The target is a bacterial Hpt domain-containing protein.

Target sequence: MTGNVTVLRPKDSIRQDSAPVVAIYRDLGTAQAEQVVTRALGELALTMSGLAAQVRAHDLNDLSRQLRRLQRMAGQLGMISLGAVAGDVRLCLEQGDVTAFSAVWARLIRVAERSLAPDRSLLDQML

Starting nanobody, numbered sequentially along the chain: EVQLVESGGGVVQPGGSLRLSCVASRISLGGRLMAWYRQTPGNQRDWLATIFPLIAAIYADSVKGRFTVSRDNAKNTVYLQMNSLRPEDTALYYCRDYDSGYWGQGTLVTVSS

Folding the sequences together gives this model.
Amino acid sequence: MTGNVTVLRPKDSIRQDSAPVVAIYRDLGTAQAEQVVTRALGELALTMSGLAAQVRAHDLNDLSRQLRRLQRMAGQLGMISLGAVAGDVRLCLEQGDVTAFSAVWARLIRVAERSLAPDRSLLDQML
Amino acid sequence: EVQLVESGGGVVQPGGSLRLSCVASRISLGGRLMAWYRQTPGNQRDWLATIFPLIAAIYADSVKGRFTVSRDNAKNTVYLQMNSLRPEDTALYYCRDYDSGYWGQGTLVTVSS
């Protein structure tokens, strides 16, 4: 057994579309595009941290709106899996399904950690 | 489909100010990256600024300190406040989200005596 390495399952596969980010680099050039993309990723990370704090505090008010913000920015950066799981969490909230919420929330955390990791090689692959 | 409509352009003297508006339909601007561009005849569009949902905007060096962006989510509008205008700021100004390929008609700013 390979220890604690997280292996992507069919529901947890990470899908990213590079086209939105490539277009930002094309429009702005490397230096300015790096600033835009880096700050956008930083805002996604801050949004995830805020969502996690809300869930830990059992403060689910406004959670759906914050998840929609996450979903919209993920879409603008081509982060397909992150956007999709954020949508799934919103669906669980709308349905009042506490058990499904817990499972899908854990999946959102895993997908966000992989999508927002500051891995330079991933960024280079996107370029 | 998604429409972004720029307005607020006009004729202004050097040193003057203008505020441009960009009103969106069929999408909510909240939570989106938005940008302002400008174009002079015969040239490519120049990026001016990017507006983030929560964090501070960033600006091209040519307008930093003179231009400020903001948004009003209740009016589904983003703004470009232009101060200390110069003749070289004369251009057609556009807003854009990063998802769409649409460019609107823009709004014309003319800075002249």

All structures and outcomes here come from calculation, not from experiment.

## Variant 1

Problem: How does the starting nanobody respond to Ala56Ser + Ile58Val in CDR2 and Asp99Leu in CDR3?

Solution: Predicted affinity is much higher, and this becomes the reference. Ser56 adds a hydroxyl that hydrogen-bonds to target Arg39 and Glu43, while the shorter Val58 loosens its hold on target Val36. Asp99 lay against target Gln76; Leu99 also covers Arg72 and Gly75. Either gain could explain the result.

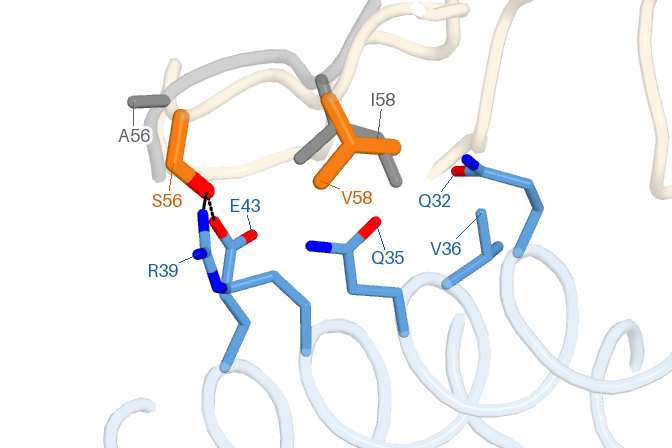
Ile58Val and Ala56Ser, with old side chains gray, new ones orange, and target Gln35, Val36, Arg39 and Glu43 blue. Dashes in these pictures mark polar contacts in a single prediction; a bond that most other predictions lack is treated as absent in the text.

## Variant 2

Problem: What comes of Ser56Glu + Tyr59Trp + Leu99Thr?

Solution: The calculation strongly disfavors it and finds no reliable binding arrangement. Glu56 may put a negative charge too near target Glu43, and Thr99 offers less nonpolar surface than leucine. Tyr59 only grazed target Gln32.

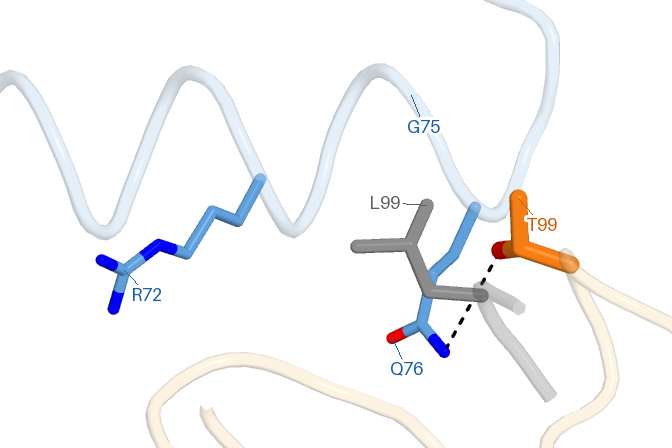
Leu99Thr beside target Arg72, Gly75 and Gln76.

## Variant 3

Problem: How do Ser28Thr + Gly30Ser in CDR1 fare with Pro53Gly in CDR2?

Solution: They come out far behind in the prediction. Thr28 rests on target Arg72 and Ser30 gains a hydrogen bond to target Arg69. However, Gly53 gives up proline's contact with target Met73, and the binder's Gly31 loses its backbone hydrogen bond to target Gln76. The losses apparently outweigh the gains.

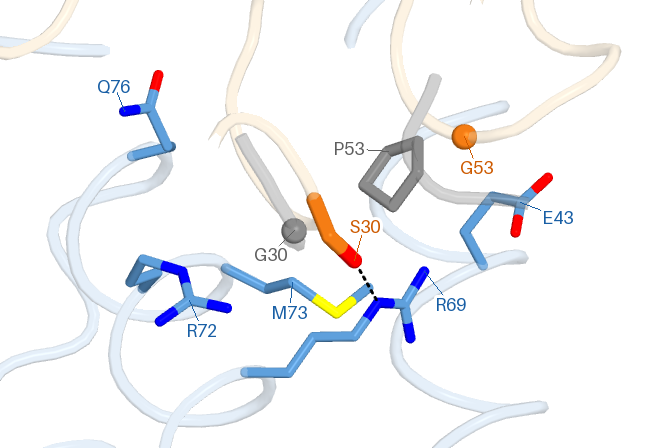
Gly30Ser and Pro53Gly near target Glu43, Arg69, Arg72 and Met73.

## Variant 4

Problem: What is the effect of Gly30Tyr + Phe52Trp + Arg96Lys?

Solution: Predicted affinity falls steeply, with no credible complex. Phe52 already fits against target Val36, Arg39, Ala40 and Glu43, so tryptophan may be too large. Tyr30 adds bulk near target Arg72, and Lys96 may not reproduce arginine's salt bridge to target Asp27.

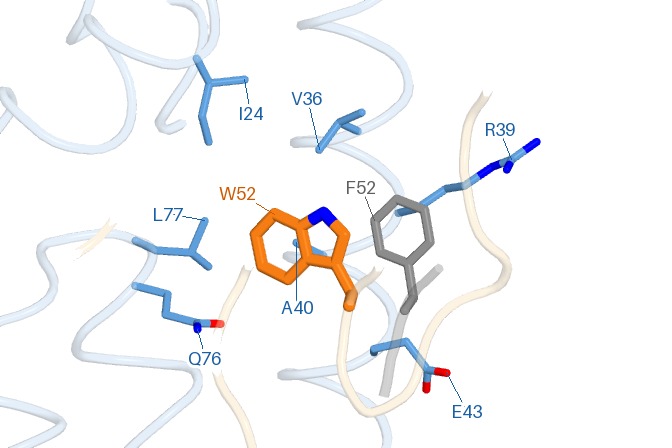
Phe52Trp among target Val36, Arg39, Ala40 and Glu43.

## Variant 5

Problem: Where does Ser28Gly + Gly30Trp + Tyr98Phe leave the design?

Solution: It lands far behind in the prediction. Gly28 gains a backbone hydrogen bond to target Arg72, Trp30 lies on target Arg65 and Arg69, and Phe98 keeps tyrosine's contact with target Ile24. But the binder's Gly31 loses its bond to target Gln76, and Leu33 leaves target Ala40, suggesting that CDR1 has shifted.

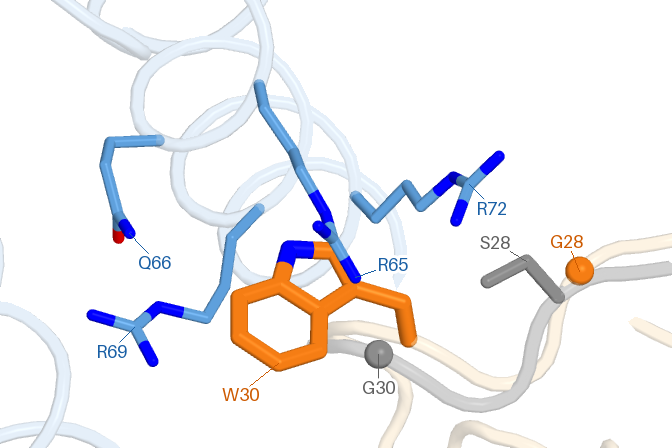
Gly30Trp and Ser28Gly beside target Arg65, Arg69 and Arg72.

## Variant 6

Problem: What happens with Leu33Gln + Leu54Asn + Ser56Trp?

Solution: The set is predicted to be very harmful, and no dependable pose emerges. Gln33 puts a polar amide where leucine met target Ala40, Asn54 replaces a leucine resting on target Glu43, and Trp56 removes the hydroxyl that bonded to target Arg39 and Glu43.

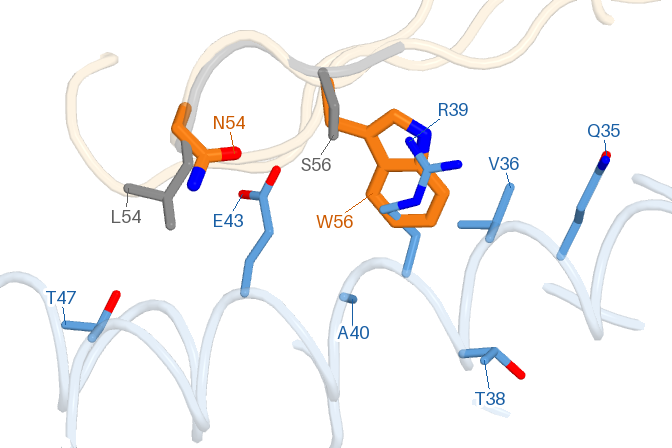
Ser56Trp and Leu54Asn laid onto the reference pose, near target Arg39 and Glu43.

## Variant 7

Problem: How does the all-hydrophobic set Leu33Ile + Phe52Trp + Val58Ile perform?

Solution: It is heavily disfavored by the calculation, which cannot place the nanobody with confidence. Ile58 merely restores the starting residue, so suspicion falls on the others. Ile33 branches closer to the backbone than leucine, and Trp52 is larger than phenylalanine; either might fit poorly against target Ala40.

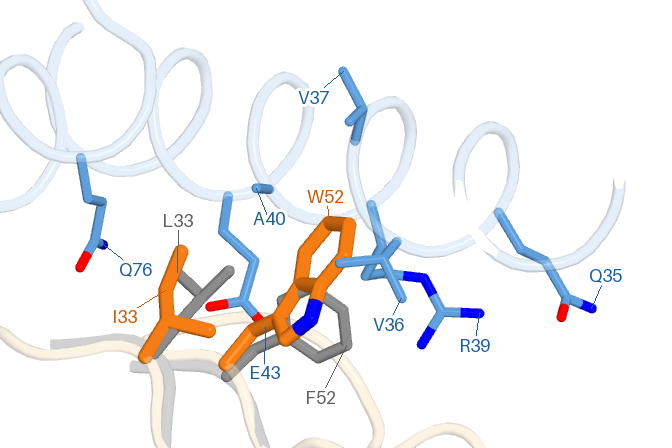
Phe52Trp and Leu33Ile laid onto the reference pose, near target Val36, Ala40 and Gln76.

## Variant 8

Problem: What does Gly30Ser + Phe52Leu + Pro53Gly do?

Solution: It is expected to enhance affinity and becomes the reference. Ser30 adds a hydrogen bond to target Arg69. Leu52 keeps phenylalanine's contacts with target Val36, Arg39 and Ala40, although the binder's Leu54 and Ser56 lose their bonds to target Glu43.

Variant 3 shared the changes at 30 and 53, but had Thr28 and Phe52. This time the binder's Gly31 keeps its bond to target Gln76, perhaps because the smaller Leu52 lets the loops settle differently.

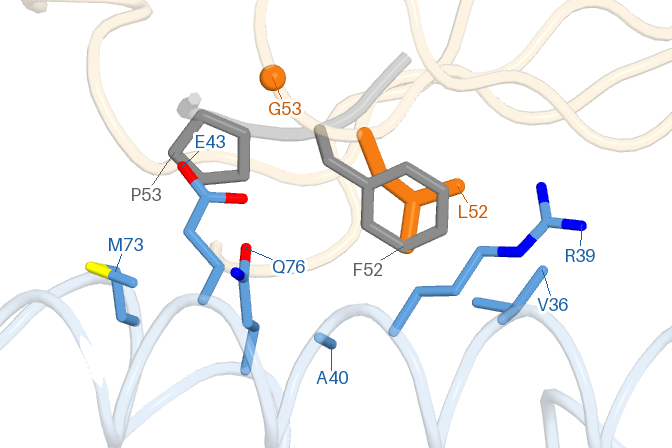
Phe52Leu and Pro53Gly beside target Val36, Arg39, Ala40, Glu43 and Met73.

## Variant 9

Problem: How is binding affected by Ser28Leu + Arg32Gly + Leu52Ser?

Solution: Predicted affinity is much lower. Ser52 hydrogen-bonds to target Glu43 but abandons leucine's packing on Val36, Arg39 and Ala40. Gly32 removes a like charge near target Arg72, but also the side chain that lay against it. Leu28 gains a backbone bond to that arginine as Ser30 loses one. The lost packing is a plausible cause.

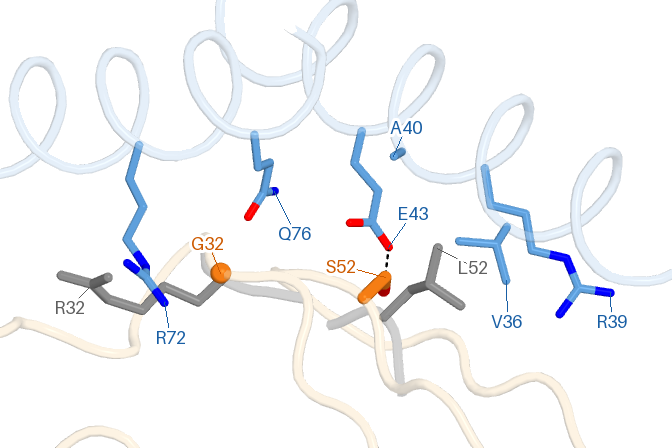
Leu52Ser and Arg32Gly with target Val36, Ala40, Glu43 and Arg72.

## Variant 10

Problem: What follows from Ser30Val + Thr50Asp + Ala57Lys?

Solution: The calculation ranks it far below the reference, without a convincing complex. Val30 lacks the hydroxyl that bonded to target Arg69. Asp50 brings a charge to where threonine touched the nonpolar target Val36, and Lys57 adds a positive charge near target Arg39. Each is a possible mismatch.

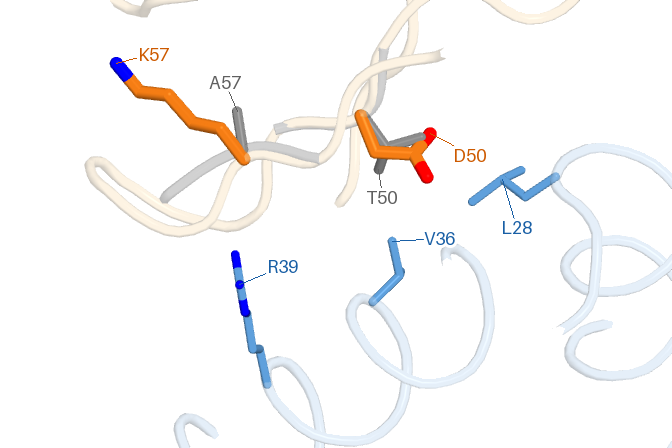
Thr50Asp and Ala57Lys laid onto the reference pose, near target Leu28, Val36 and Arg39.

## Variant 11

Problem: How does CDR1 take Ser28Gly + Arg32Lys + Leu33Tyr?

Solution: The changes are expected to reduce affinity. Tyr33 reaches target Leu77 but loses leucine's contact with Val36, and Lys32 no longer lies on target Arg72. Gly28 gains a backbone bond to that arginine, yet Ser30 and Gly31 lose their bonds to target Arg69 and Gln76. The larger ring may displace the loop.

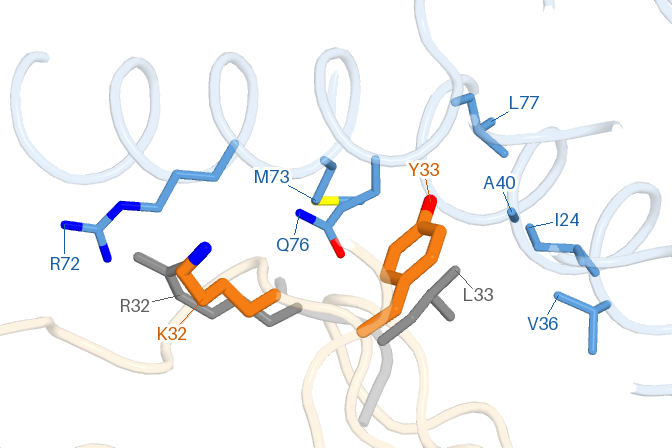
Leu33Tyr and Arg32Lys among target Val36, Ala40, Arg72, Gln76 and Leu77.

## Variant 12

Problem: What about the consecutive changes Ser30Arg + Gly31Val + Arg32Lys?

Solution: They are predicted to be very harmful, leaving the pose undetermined. Arg30 replaces a hydrogen-bond partner of target Arg69 with a like charge. Valine allows fewer backbone shapes than Gly31, which may need its freedom to bond to target Gln76.

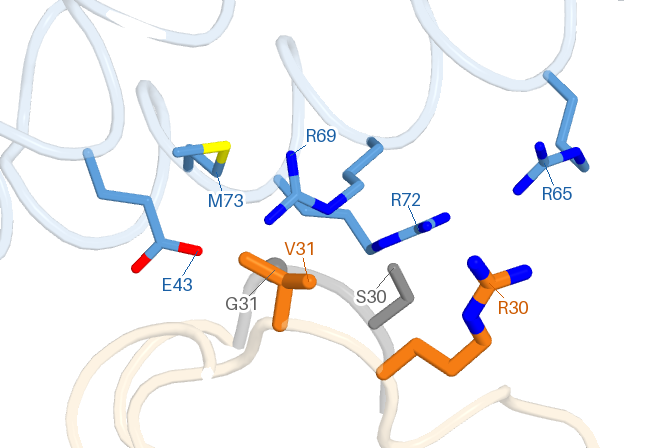
Gly31Val and Ser30Arg laid onto the reference pose, near target Arg69, Arg72 and Met73.

## Variant 13

Problem: How does Ser28Asp + Ser30Tyr + Tyr59Lys compare with the reference?

Solution: It trails badly in the prediction, and no trustworthy pose appears. Ser28 and Tyr59 had only glancing contacts, which explain little. Ser30 bonded to target Arg69 and Arg72, so the bulky Tyr30 is a suspect, as in variant 4.

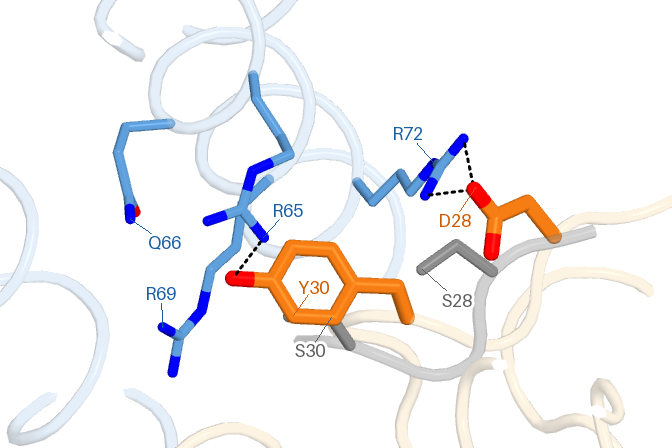
Ser30Tyr and Ser28Asp near target Arg65, Arg69 and Arg72.

## Variant 14

Problem: What results from Ser30Ile + Leu33Ile + Leu99Met?

Solution: A large drop in affinity is predicted, with no well-defined complex. Ile30 cannot make serine's side-chain bond to target Arg69, while Ile33 and Met99 reshape the leucines that meet target Gln76. Ile33 also appeared in variant 7, though it is never tested alone.

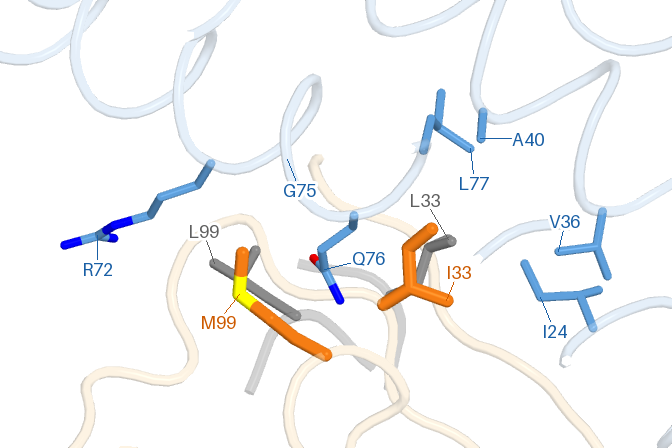
Leu33Ile and Leu99Met around target Val36, Ala40, Arg72 and Gln76.

## Variant 15

Problem: What does the calculation make of Ser28Thr + Leu54Asp + Ile55Gly?

Solution: The variant comes out ahead in the prediction and becomes the reference. Thr28 rests on target Arg72, which serine only brushed. Leu54 and Ile55 had no lasting contacts, whereas Asp54 lies against target Glu43 and bonds to it through the backbone, despite their like charges. Gly55 makes no steady contact but may help the loop turn. The gain comes even though Ser56 loses its bond to target Arg39.

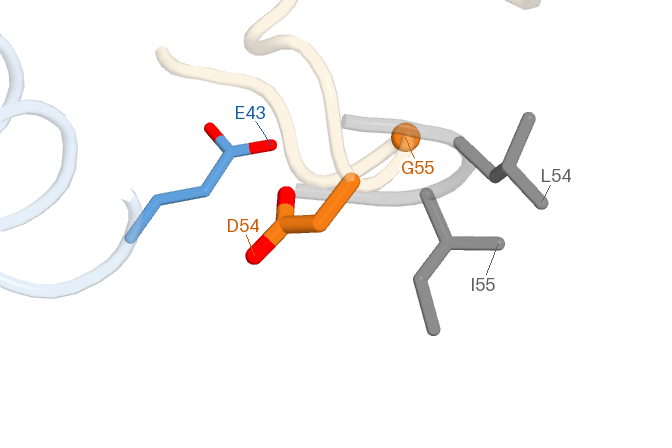
Leu54Asp and Ile55Gly beside target Glu43.

## Variant 16

Problem: What is the outcome of Ser30Asn + Ser56Ala + Leu99Ser?

Solution: Predicted affinity is lower. Asn30 preserves serine's bonds, and position 56 was already making little contact. Ser99 hydrogen-bonds to target Gln76 but gives up leucine's packing across Arg72, Gly75 and Gln76, the likeliest cost. The binder's Gly31 and Ala57 also lose backbone bonds.

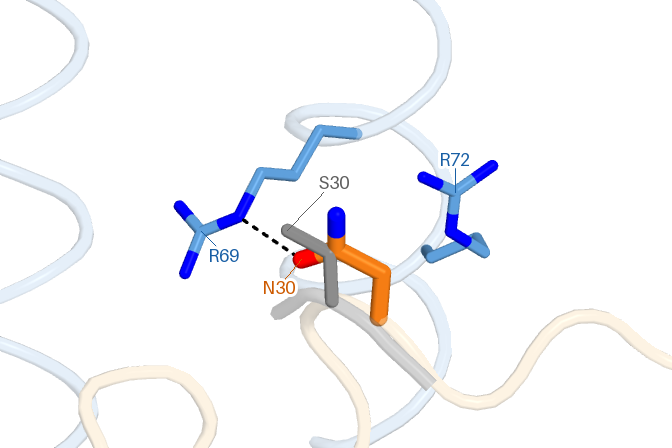
Ser30Asn beside target Arg69 and Arg72.

## Variant 17

Problem: How does the design respond to Gly31Leu + Leu52Tyr + Ala57Gln?

Solution: The calculation strongly disfavors it and settles on no reliable pose. Gly31 and Ala57 bonded to target Gln76 and Arg39 through their backbones, and Leu52 sat against target Ala40. Larger side chains could obstruct any of these close approaches.

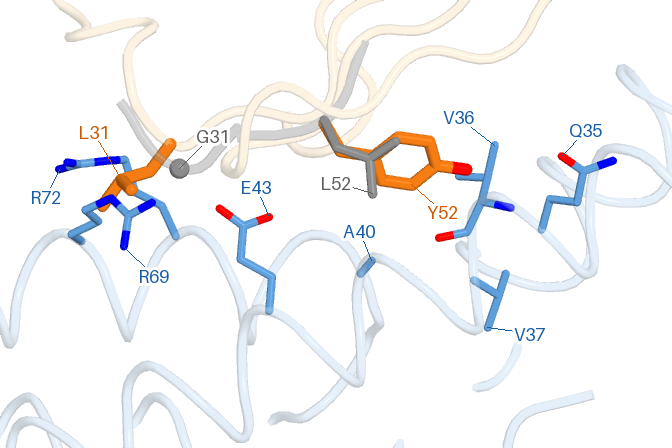
Leu52Tyr and Gly31Leu laid onto the reference pose, near target Val36, Ala40, Glu43 and Arg72.

## Variant 18

Problem: What do we get from Thr28Phe + Ser30Gly + Gly53Tyr?

Solution: The set is expected to reduce affinity sharply. Tyr53 fills space by target Ala40, Glu43 and Met73 and hydrogen-bonds to Gln76. Meanwhile Phe28 only skims target Arg72, Gly30 loses serine's bonds, and Gly31 lets go of target Gln76. The new contacts apparently cannot make up for a loosened CDR1.

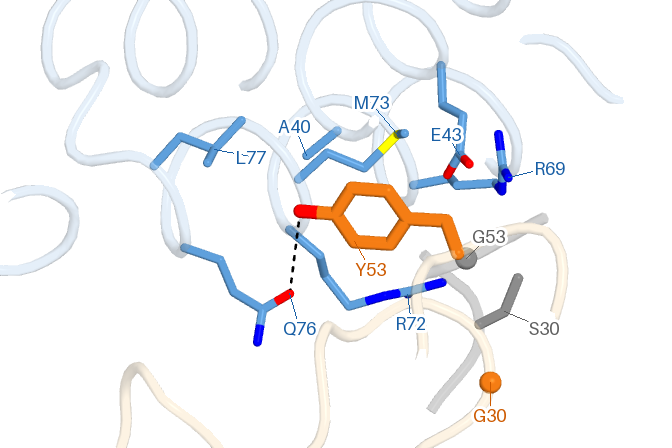
Gly53Tyr and Ser30Gly among target Ala40, Glu43, Arg69, Met73 and Gln76.

## Variant 19

Problem: How does Ser30Thr + Arg32Phe + Leu99Ala fare?

Solution: It finishes far behind in the prediction. Phe32 removes a like charge and lies on target Arg72 and Gln76. However, Thr30 loses serine's bonds despite keeping a hydroxyl, Ala99 no longer reaches target Arg72 or Gly75, and Gly31 again loses its bond to target Gln76.

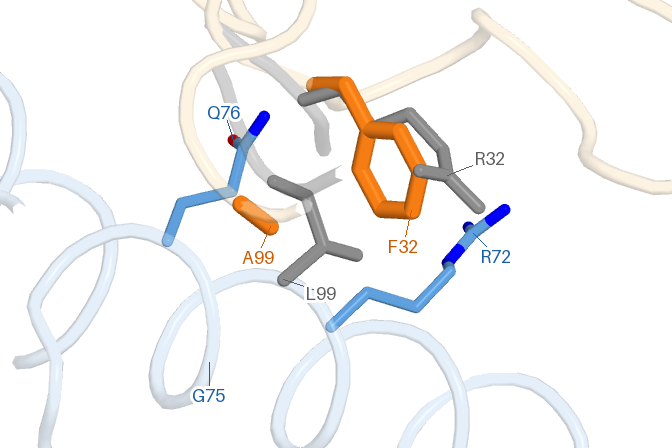
Leu99Ala and Arg32Phe beside target Arg72, Gly75 and Gln76.

## What the predictions favor

The best design is variant 15, with predicted affinity far above the start. It carries Ser28Thr + Gly30Ser + Phe52Leu + Pro53Gly + Leu54Asp + Ile55Gly + Ala56Ser + Ile58Val + Asp99Leu.

Final sequence: EVQLVESGGGVVQPGGSLRLSCVASRITLSGRLMAWYRQTPGNQRDWLATILGDGSAVYADSVKGRFTVSRDNAKNTVYLQMNSLRPEDTALYYCRDYLSGYWGQGTLVTVSS

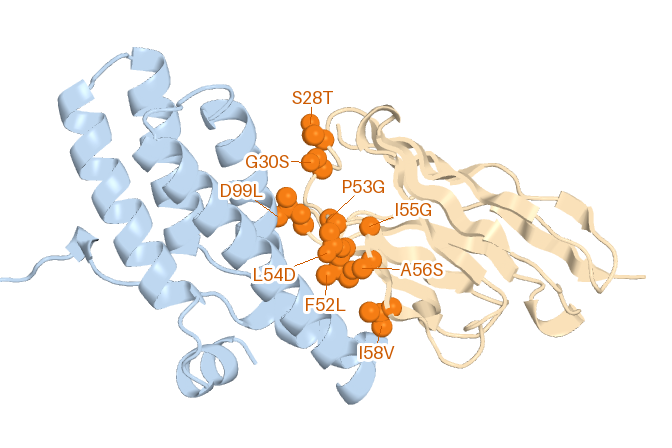
The final complex, with the target pale blue, the binder pale orange, and side chains that differ from the start as orange spheres.

Since changes always came in groups, preferences at single positions are inferences. Against the helical target surface around Arg69, Arg72 and Gln76, the predictions favor a CDR1 with a small polar Ser30 and a Gly31 that bonds through its backbone. That bond is lost in most of the lower-ranked variants that still give a pose.

They also favor medium-sized hydrophobic side chains: Leu33 and Leu52 over target Ala40, and Leu99 across target Arg72, Gly75 and Gln76. The binder's Thr50 and Val58 cover target Val36, while the CDR2 backbone at 53, 54 and 57 bonds to target Glu43 and Arg39. The Arg96 salt bridge to target Asp27 is retained, as are the contacts of Trp47 with target Leu28 and Tyr98 with target Ile24.

The calculations argue against bulky residues at binder positions 30 and 31, tryptophan or tyrosine at 52, replacing Leu33, and trading the packing at 52 or 99 for a hydrogen bond.